Interviewer: A loop aspartate of the target, a sulfurtransferase from Gammaproteobacteria, lies beside a hydrophobic patch and meets both arginine and aromatic side chains of a 72-residue minibinder.

The target sequence: MTAPFWDLARLDRSRFDPGLFDPEGFLRDPGLWTPALADEMARCLDLNTGAGLSPAHREVLAGCRDFYSRYQRMPTTRAFVKHLGQTLGEPHGSSAALMALFPDTPMRLVALCAGLPKPPNCF

The starting binder: SREEEIRREVRRAAPDDPELRRLLERYALRRMARLAEEIRSRRQFRRLLRWVVRRFVRRWRKMVALDRGSAQ

Folding the sequences together gives this model.
């Protein structure tokens, strides 16, 4: 559960319409996603202890959007880690590496920043 | 201080895993700063801290187990 970090009051309303997001913070229309939206979500979530999206984070987000584009569904954690390993190679095929970039609830945080639907597990 | 208490709990929960300890400490310091903002009771603070730390450790171990299951 990352609900305490998601707060509509943190969203920069001059740049992003709160109506774009559901109550849990997921983007309602994945087609409206932009890298700027990803940066804003990372900021709202205090990701990377406030430092935001590193290149490694961005590769993971792109990997998840690629998966979603290919299979028209969100992956389980196991499926996503396998996908990252197959498409990005080492070190991305590690569940521990994913947890390091997106701590506690990695798939939820990835979905929030990648503008994708809530994943099948809250893991 | 609250930070010292957090660091102590992290060391207790992850005594033999430097990577987990580093990640958990970084996460818990940041997370507790947000979650405990309104908490004045030391008892409530400690209860929340234990929950945060134990939850993270449980999830980390689950993630590591996925990696080991994939290695076969």

How is the binder placed?

Designer: That aspartate is the target's D104, near M99 and P103. The binder's second and third helices straddle it, reaching the target's D46 and F123 respectively. All structures and binding effects here are computed, with no experimental measurements.

Interviewer: Take R31->F/R55->K/F56->Y/L66->A. The binder's R31 touches the target's P4 and F5, R55 pairs with D104, F56 covers M99, P103 and D104, and L66 meets T77. What's the predicted effect?

Designer: Strongly negative. No reliable binding arrangement emerges, so no single substitution can be blamed.

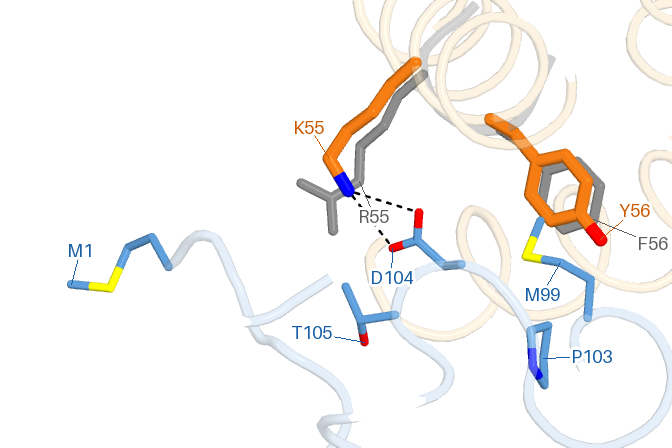
F56->Y/R55->K near the target's M99, P103 and D104, with old side chains gray, new ones orange and target residues blue. Throughout, dashed lines are the polar contacts of just the one model drawn; the text goes by what most predictions agree on, which may be fewer bonds.

Interviewer: R34->E changes an arginine that salt-bridges the target's D46 but sits near its R10. Is it a predicted improvement?

Designer: No, a large step backward, with no dependable placement. Repulsion from D46 probably outweighs any attraction to R10.

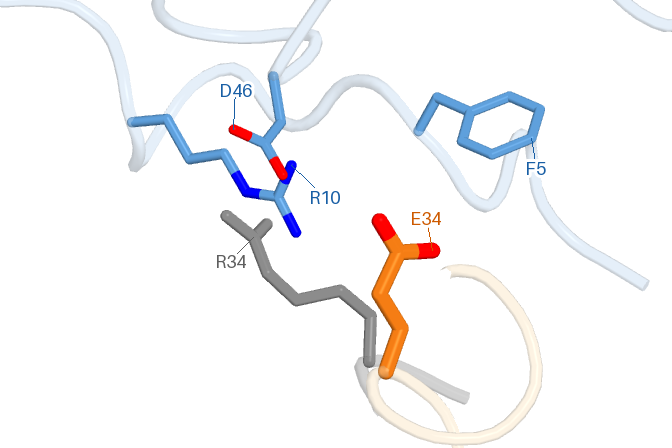
R34->E beside the target's R10 and D46.

Interviewer: In the third helix, R59 salt-bridges the target's D104, hydrogen-bonds its backbone and touches F123. Should R59->N make the binder stick better?

Designer: Yes, predicted binding improves, and this becomes the parent sequence. Asparagine keeps the backbone bond and packing, replacing the salt bridge with a hydrogen bond. A compact, neutral polar group apparently fits well here.

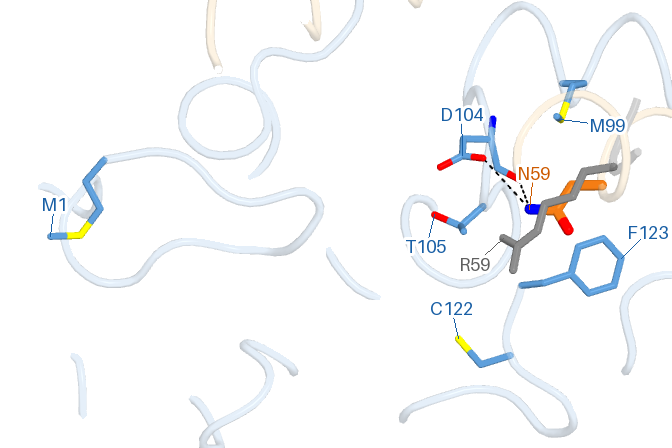
R59->N with the target's D104 and F123.

Interviewer: Classify the predicted effect of E19->P/E38->Q/F56->V/L66->R. The glutamates graze the target's A96 and T2, F56 covers the M99 patch, and L66 meets T77 and R78.

Designer: Highly detrimental, and the placement is uncertain. Proline may disturb the helix, valine may underfill the patch, or arginine may repel R78.

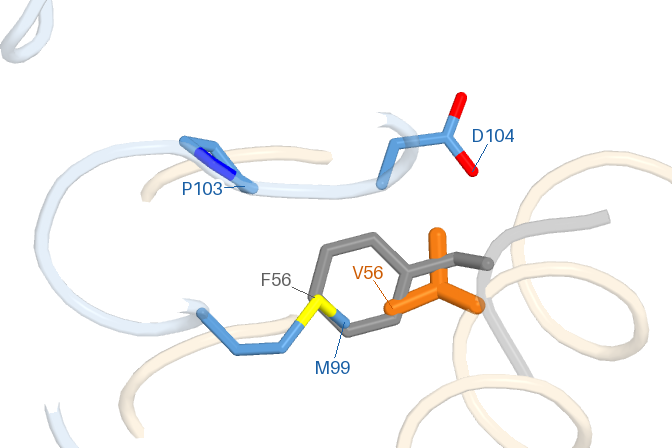
F56->V at the target's M99, P103 and D104.

Interviewer: What effect is expected from E38->D/R55->E/F56->E/D67->N? E38 skims the target's T2, R55 and F56 meet D104, and D67 hydrogen-bonds S95.

Designer: Strongly negative, without a credible complex. New carboxylates beside D104 are a likely cause.

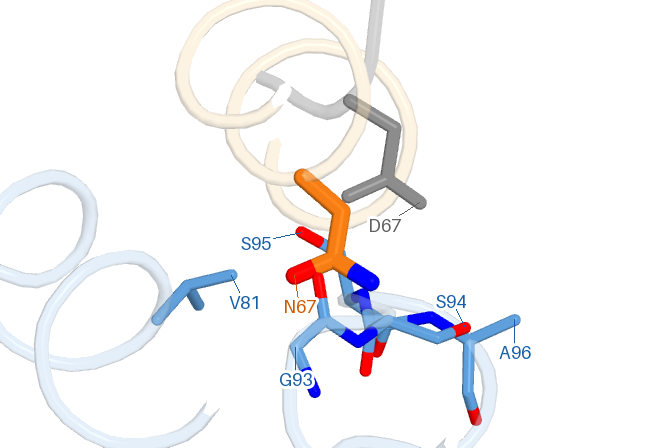
D67->N, overlaid on the parent's pose, near the target's S94 and S95.

Interviewer: Is R30->Y/R31->M/L35->V/E38->V predicted to beat the parent sequence? R30 pairs with the target's D46, R31 bonds to the A3 and P4 backbone, and L35 and E38 lie by T2.

Designer: No, a step backward. Y30 hydrogen-bonds D46, and M31 and V35 reach F5, but that seemingly cannot replace the arginines' salt bridge and backbone bonds.

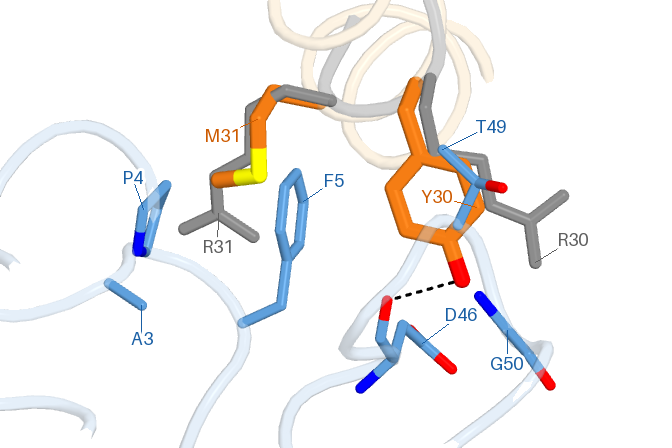
R30->Y/R31->M near the target's P4, F5, D46 and T49.

Interviewer: Does E38->Q alone, at that glancing contact with the target's T2, strengthen modelled binding?

Designer: No, it stays roughly level, and the parent sequence stands. Q38 finds no lasting partner, suggesting this charge matters little.

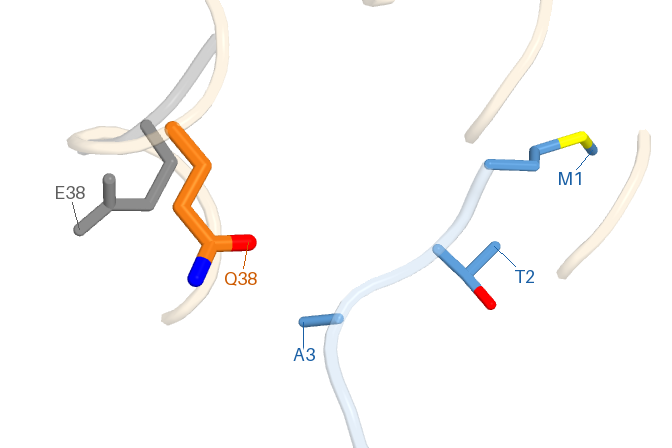
E38->Q near the target's T2 and A3.

Interviewer: How would you classify E19->I/R31->E/L35->F/R55->M? E19 brushes the target's A96, R31 and L35 meet its N-terminus, and R55 pairs with D104.

Designer: Highly detrimental in the prediction. F35 reaches F5, but E31 disengages, M55 only grazes D104, and the binder's R30 and R34 lose their D46 salt bridges. Losing so much charge pairing probably explains it.

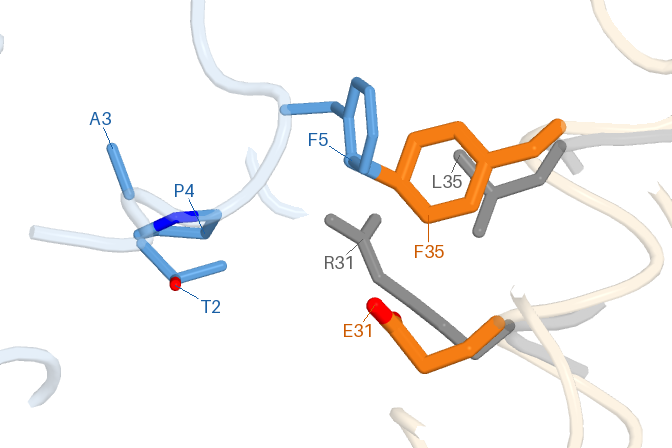
R31->E/L35->F beside the target's A3, P4 and F5.

Interviewer: Consider L23->W/F56->I/M63->Q/V64->T. L23 touches the target's A100, F56 covers M99, M63 nestles among T77, S95, L98, P106 and F123, and V64 skims S95. The computed effect?

Designer: Strongly negative, with no trustworthy pose. Putting a polar amide into that largely hydrophobic pocket is one plausible cause.

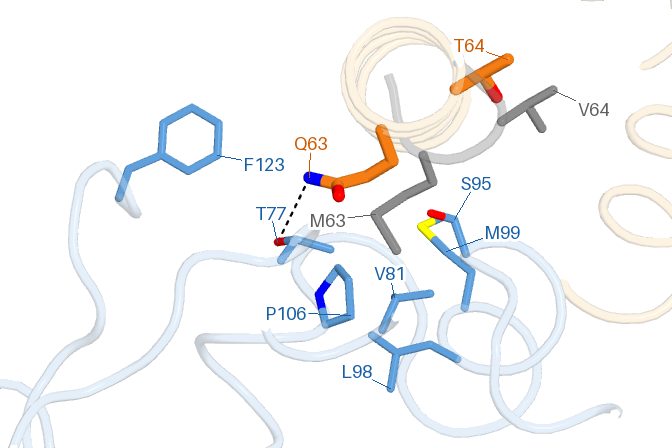
M63->Q/V64->T by the target's T77, S95, L98 and P106.

Interviewer: Is E38->Q/K62->R/L66->V/A71->L a predicted improvement? E38 grazes the target's T2, K62 rests on F123, L66 meets T77 and R78, and A71 is free.

Designer: Yes, and all are carried forward. R62 and V66 keep the same partners, L71 brushes R78, and the binder's Q72 gains backbone hydrogen bonds with T77 and R78. That anchored tail may explain the gain, though no substitution earns individual credit.

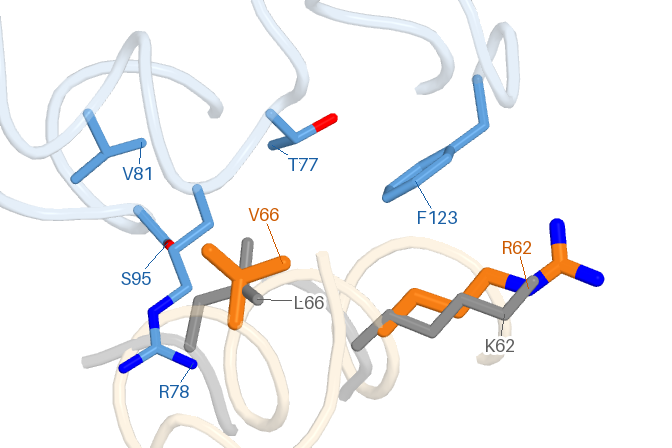
L66->V/K62->R near the target's T77, R78 and F123.

Interviewer: Should R26->K/R34->Y/R55->D/L71->A bind more tightly? R26 hydrogen-bonds the target's N48 and T49, R34 and R55 pair with D46 and D104, and L71 skims R78.

Designer: No, predicted binding worsens. Y34 hydrogen-bonds R10, but both salt bridges and R26's hydrogen bonds vanish, which is the likely cost.

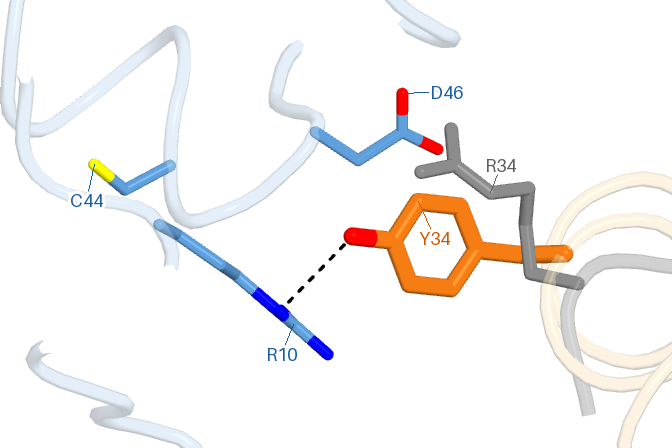
R34->Y with the target's R10 and D46.

Interviewer: Classify L35->F/L48->M/D67->E/Q72->N. L35 touches the target's A3, L48 has no regular partner, D67 bonds to S95, and Q72 holds the T77 and R78 backbone.

Designer: Enhancing, by prediction, so this is the new parent sequence. F35 and M48 both settle against F5 and W6, and the binder's R31 bonds to the W6 backbone. E67 and N72 preserve the backbone bonds. Burying those aromatics plausibly outweighs R34's lost salt bridge.

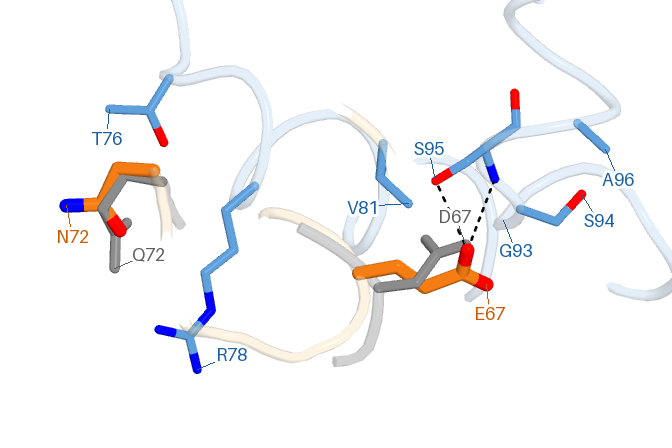
Q72->N/D67->E near the target's T76, R78 and S95.

Interviewer: R62 lies against the target's F123. What's the predicted effect of R62->Y?

Designer: Negative. Tyrosine keeps F123 and adds T77, yet the binder's distant F35 leaves F5 and W6. The ring may shift how the helices sit.

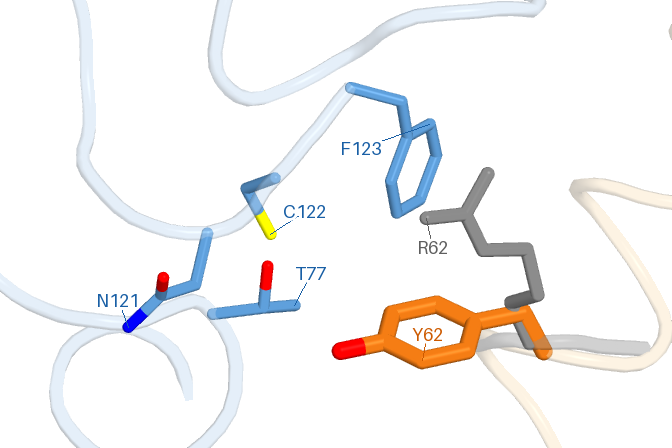
R62->Y beside the target's T77 and F123.

Interviewer: Is L23->I/F35->W/R62->K/N72->R expected to improve on the parent sequence? The old residues meet the target's A100, F5 and W6, F123, and T76 through R78, respectively.

Designer: No, a step backward. W35 moves onto P4 and R72 loses the backbone bonds, so both ends of the interface seem to loosen.

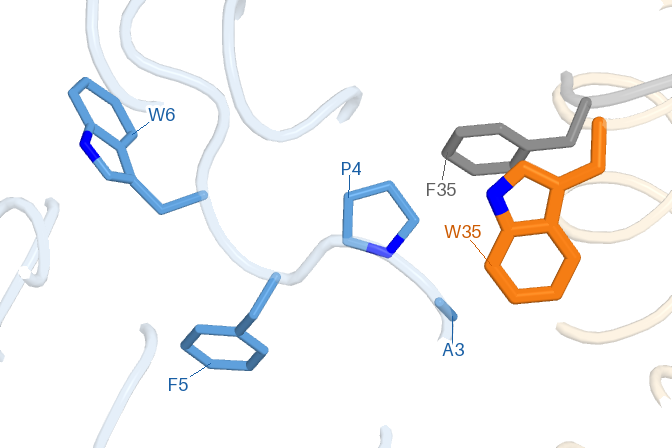
F35->W near the target's P4, F5 and W6.

Interviewer: Does R31->M/R47->M/E67->R/L71->M help modelled binding? R31 and E67 bond to the target's backbone at W6 and S95, R47 is free, and L71 brushes R78.

Designer: No, it becomes much worse, with no convincing placement. Removing those backbone-binding side chains could be responsible.

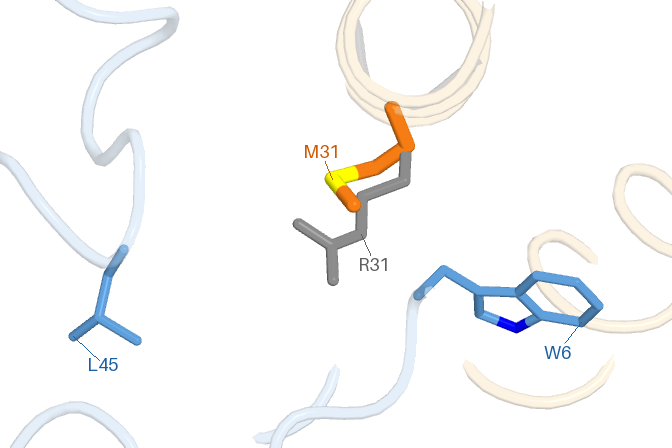
R31->M, overlaid on the parent's pose, near the target's W6 and L45.

Interviewer: What class is predicted for F35->A/N59->A/M63->Q/N72->S? F35 covers the target's F5 and W6, N59 bonds to D104, M63 fills the L98 pocket, and N72 holds T77 and R78.

Designer: Highly detrimental, and the pose is unresolved. Several anchors change together, so their shares are unknown.

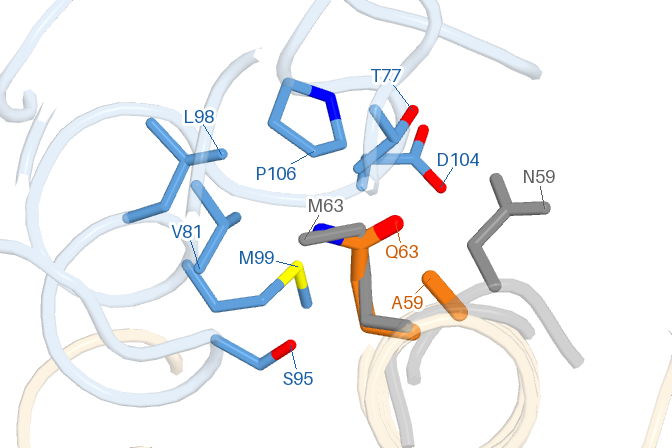
M63->Q/N59->A near the target's L98, D104 and P106.

Interviewer: And the computed effect of N59->F, where asparagine bonds to the target's D104 backbone and touches F123?

Designer: Strongly negative. The ring contacts D104, T105 and F123 but cannot hydrogen-bond, and the binder's F35 loses F5 and W6. This spot appears to need a small polar donor.

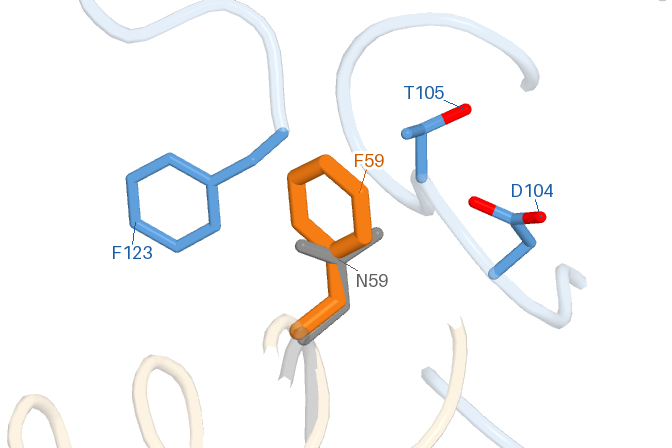
N59->F against the target's D104, T105 and F123.

Interviewer: Is L23->M/N59->E/M63->L/V66->M a predicted advance? L23 touches the target's A100, N59 bonds to D104, M63 occupies the L98 pocket, and V66 meets T77 and R78.

Designer: No, a large step backward, and the binder shifts. E59 puts like charge against D104, L63 loses S95, L98 and F123, and M66 disengages. Repulsion and poorer pocket fit probably combine.

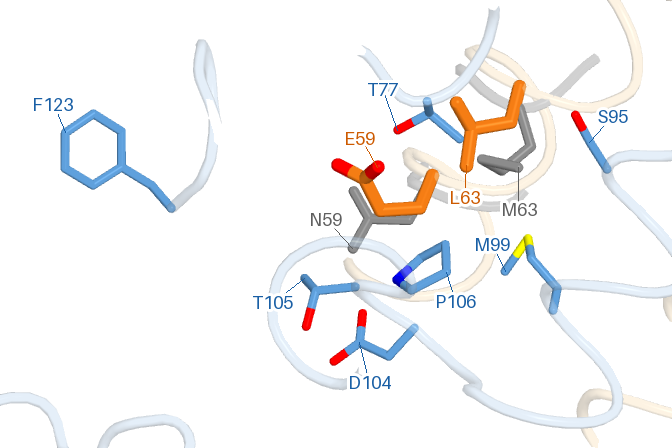
M63->L/N59->E near the target's T77, D104 and P106.

Interviewer: Should R62->T, at the contact with the target's F123, make the binder stick better?

Designer: No, predicted binding weakens. Threonine still touches F123, so local contacts don't explain it, although the binder's R31 and F35 lose W6.

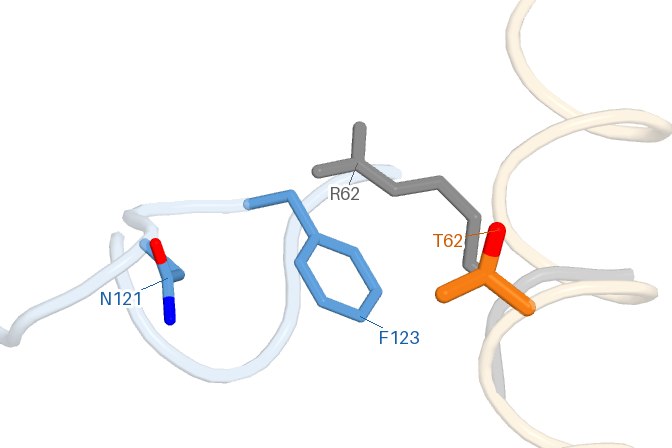
R62->T by the target's N121 and F123.

Interviewer: Which design comes out best?

Designer: The variant carrying L35->F/E38->Q/L48->M/R59->N/K62->R/L66->V/D67->E/A71->L/Q72->N. It is predicted to bind far better than the start, with a confidently modelled interface.

Its sequence: SREEEIRREVRRAAPDDPELRRLLERYALRRMARFAEQIRSRRQFRRMLRWVVRRFVRNWRRMVAVERGSLN

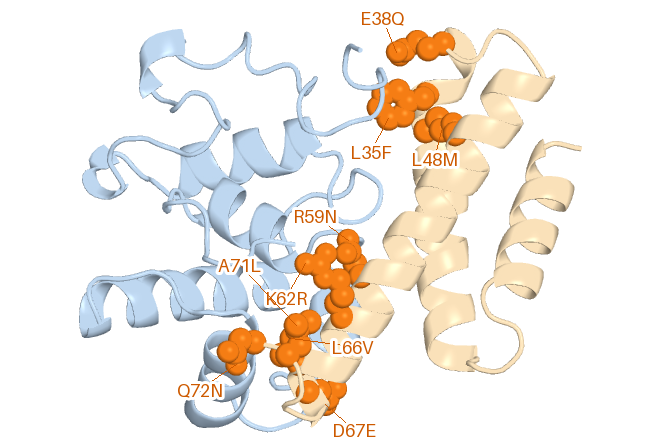
The final complex, target pale blue and binder pale orange, with side chains changed from the start as orange spheres.

Interviewer: What does this target want from a binder?

Designer: Around the target's D104, the predictions favor binder Y27, R55 and a small neutral donor, N59. They favor arginines at 26, 30 and 34 facing the target's N48, T49 and D46, and at 31 for its W6 backbone.

For packing, they favor binder F56 and W60 over the target's M99, M63 in the L98 pocket, F35 and M48 against F5 and W6, and R62 on F123. The binder's E67 and N72 secure the target's backbone at S95, T77 and R78. Many of these preferences rest on contacts or grouped substitutions.

They disfavor acids facing the target's D46 or D104, phenylalanine at binder position 59, and tyrosine or threonine at 62. Every variant altering the binder's F56 or M63 fares far worse, though always with other substitutions, so both are safest kept.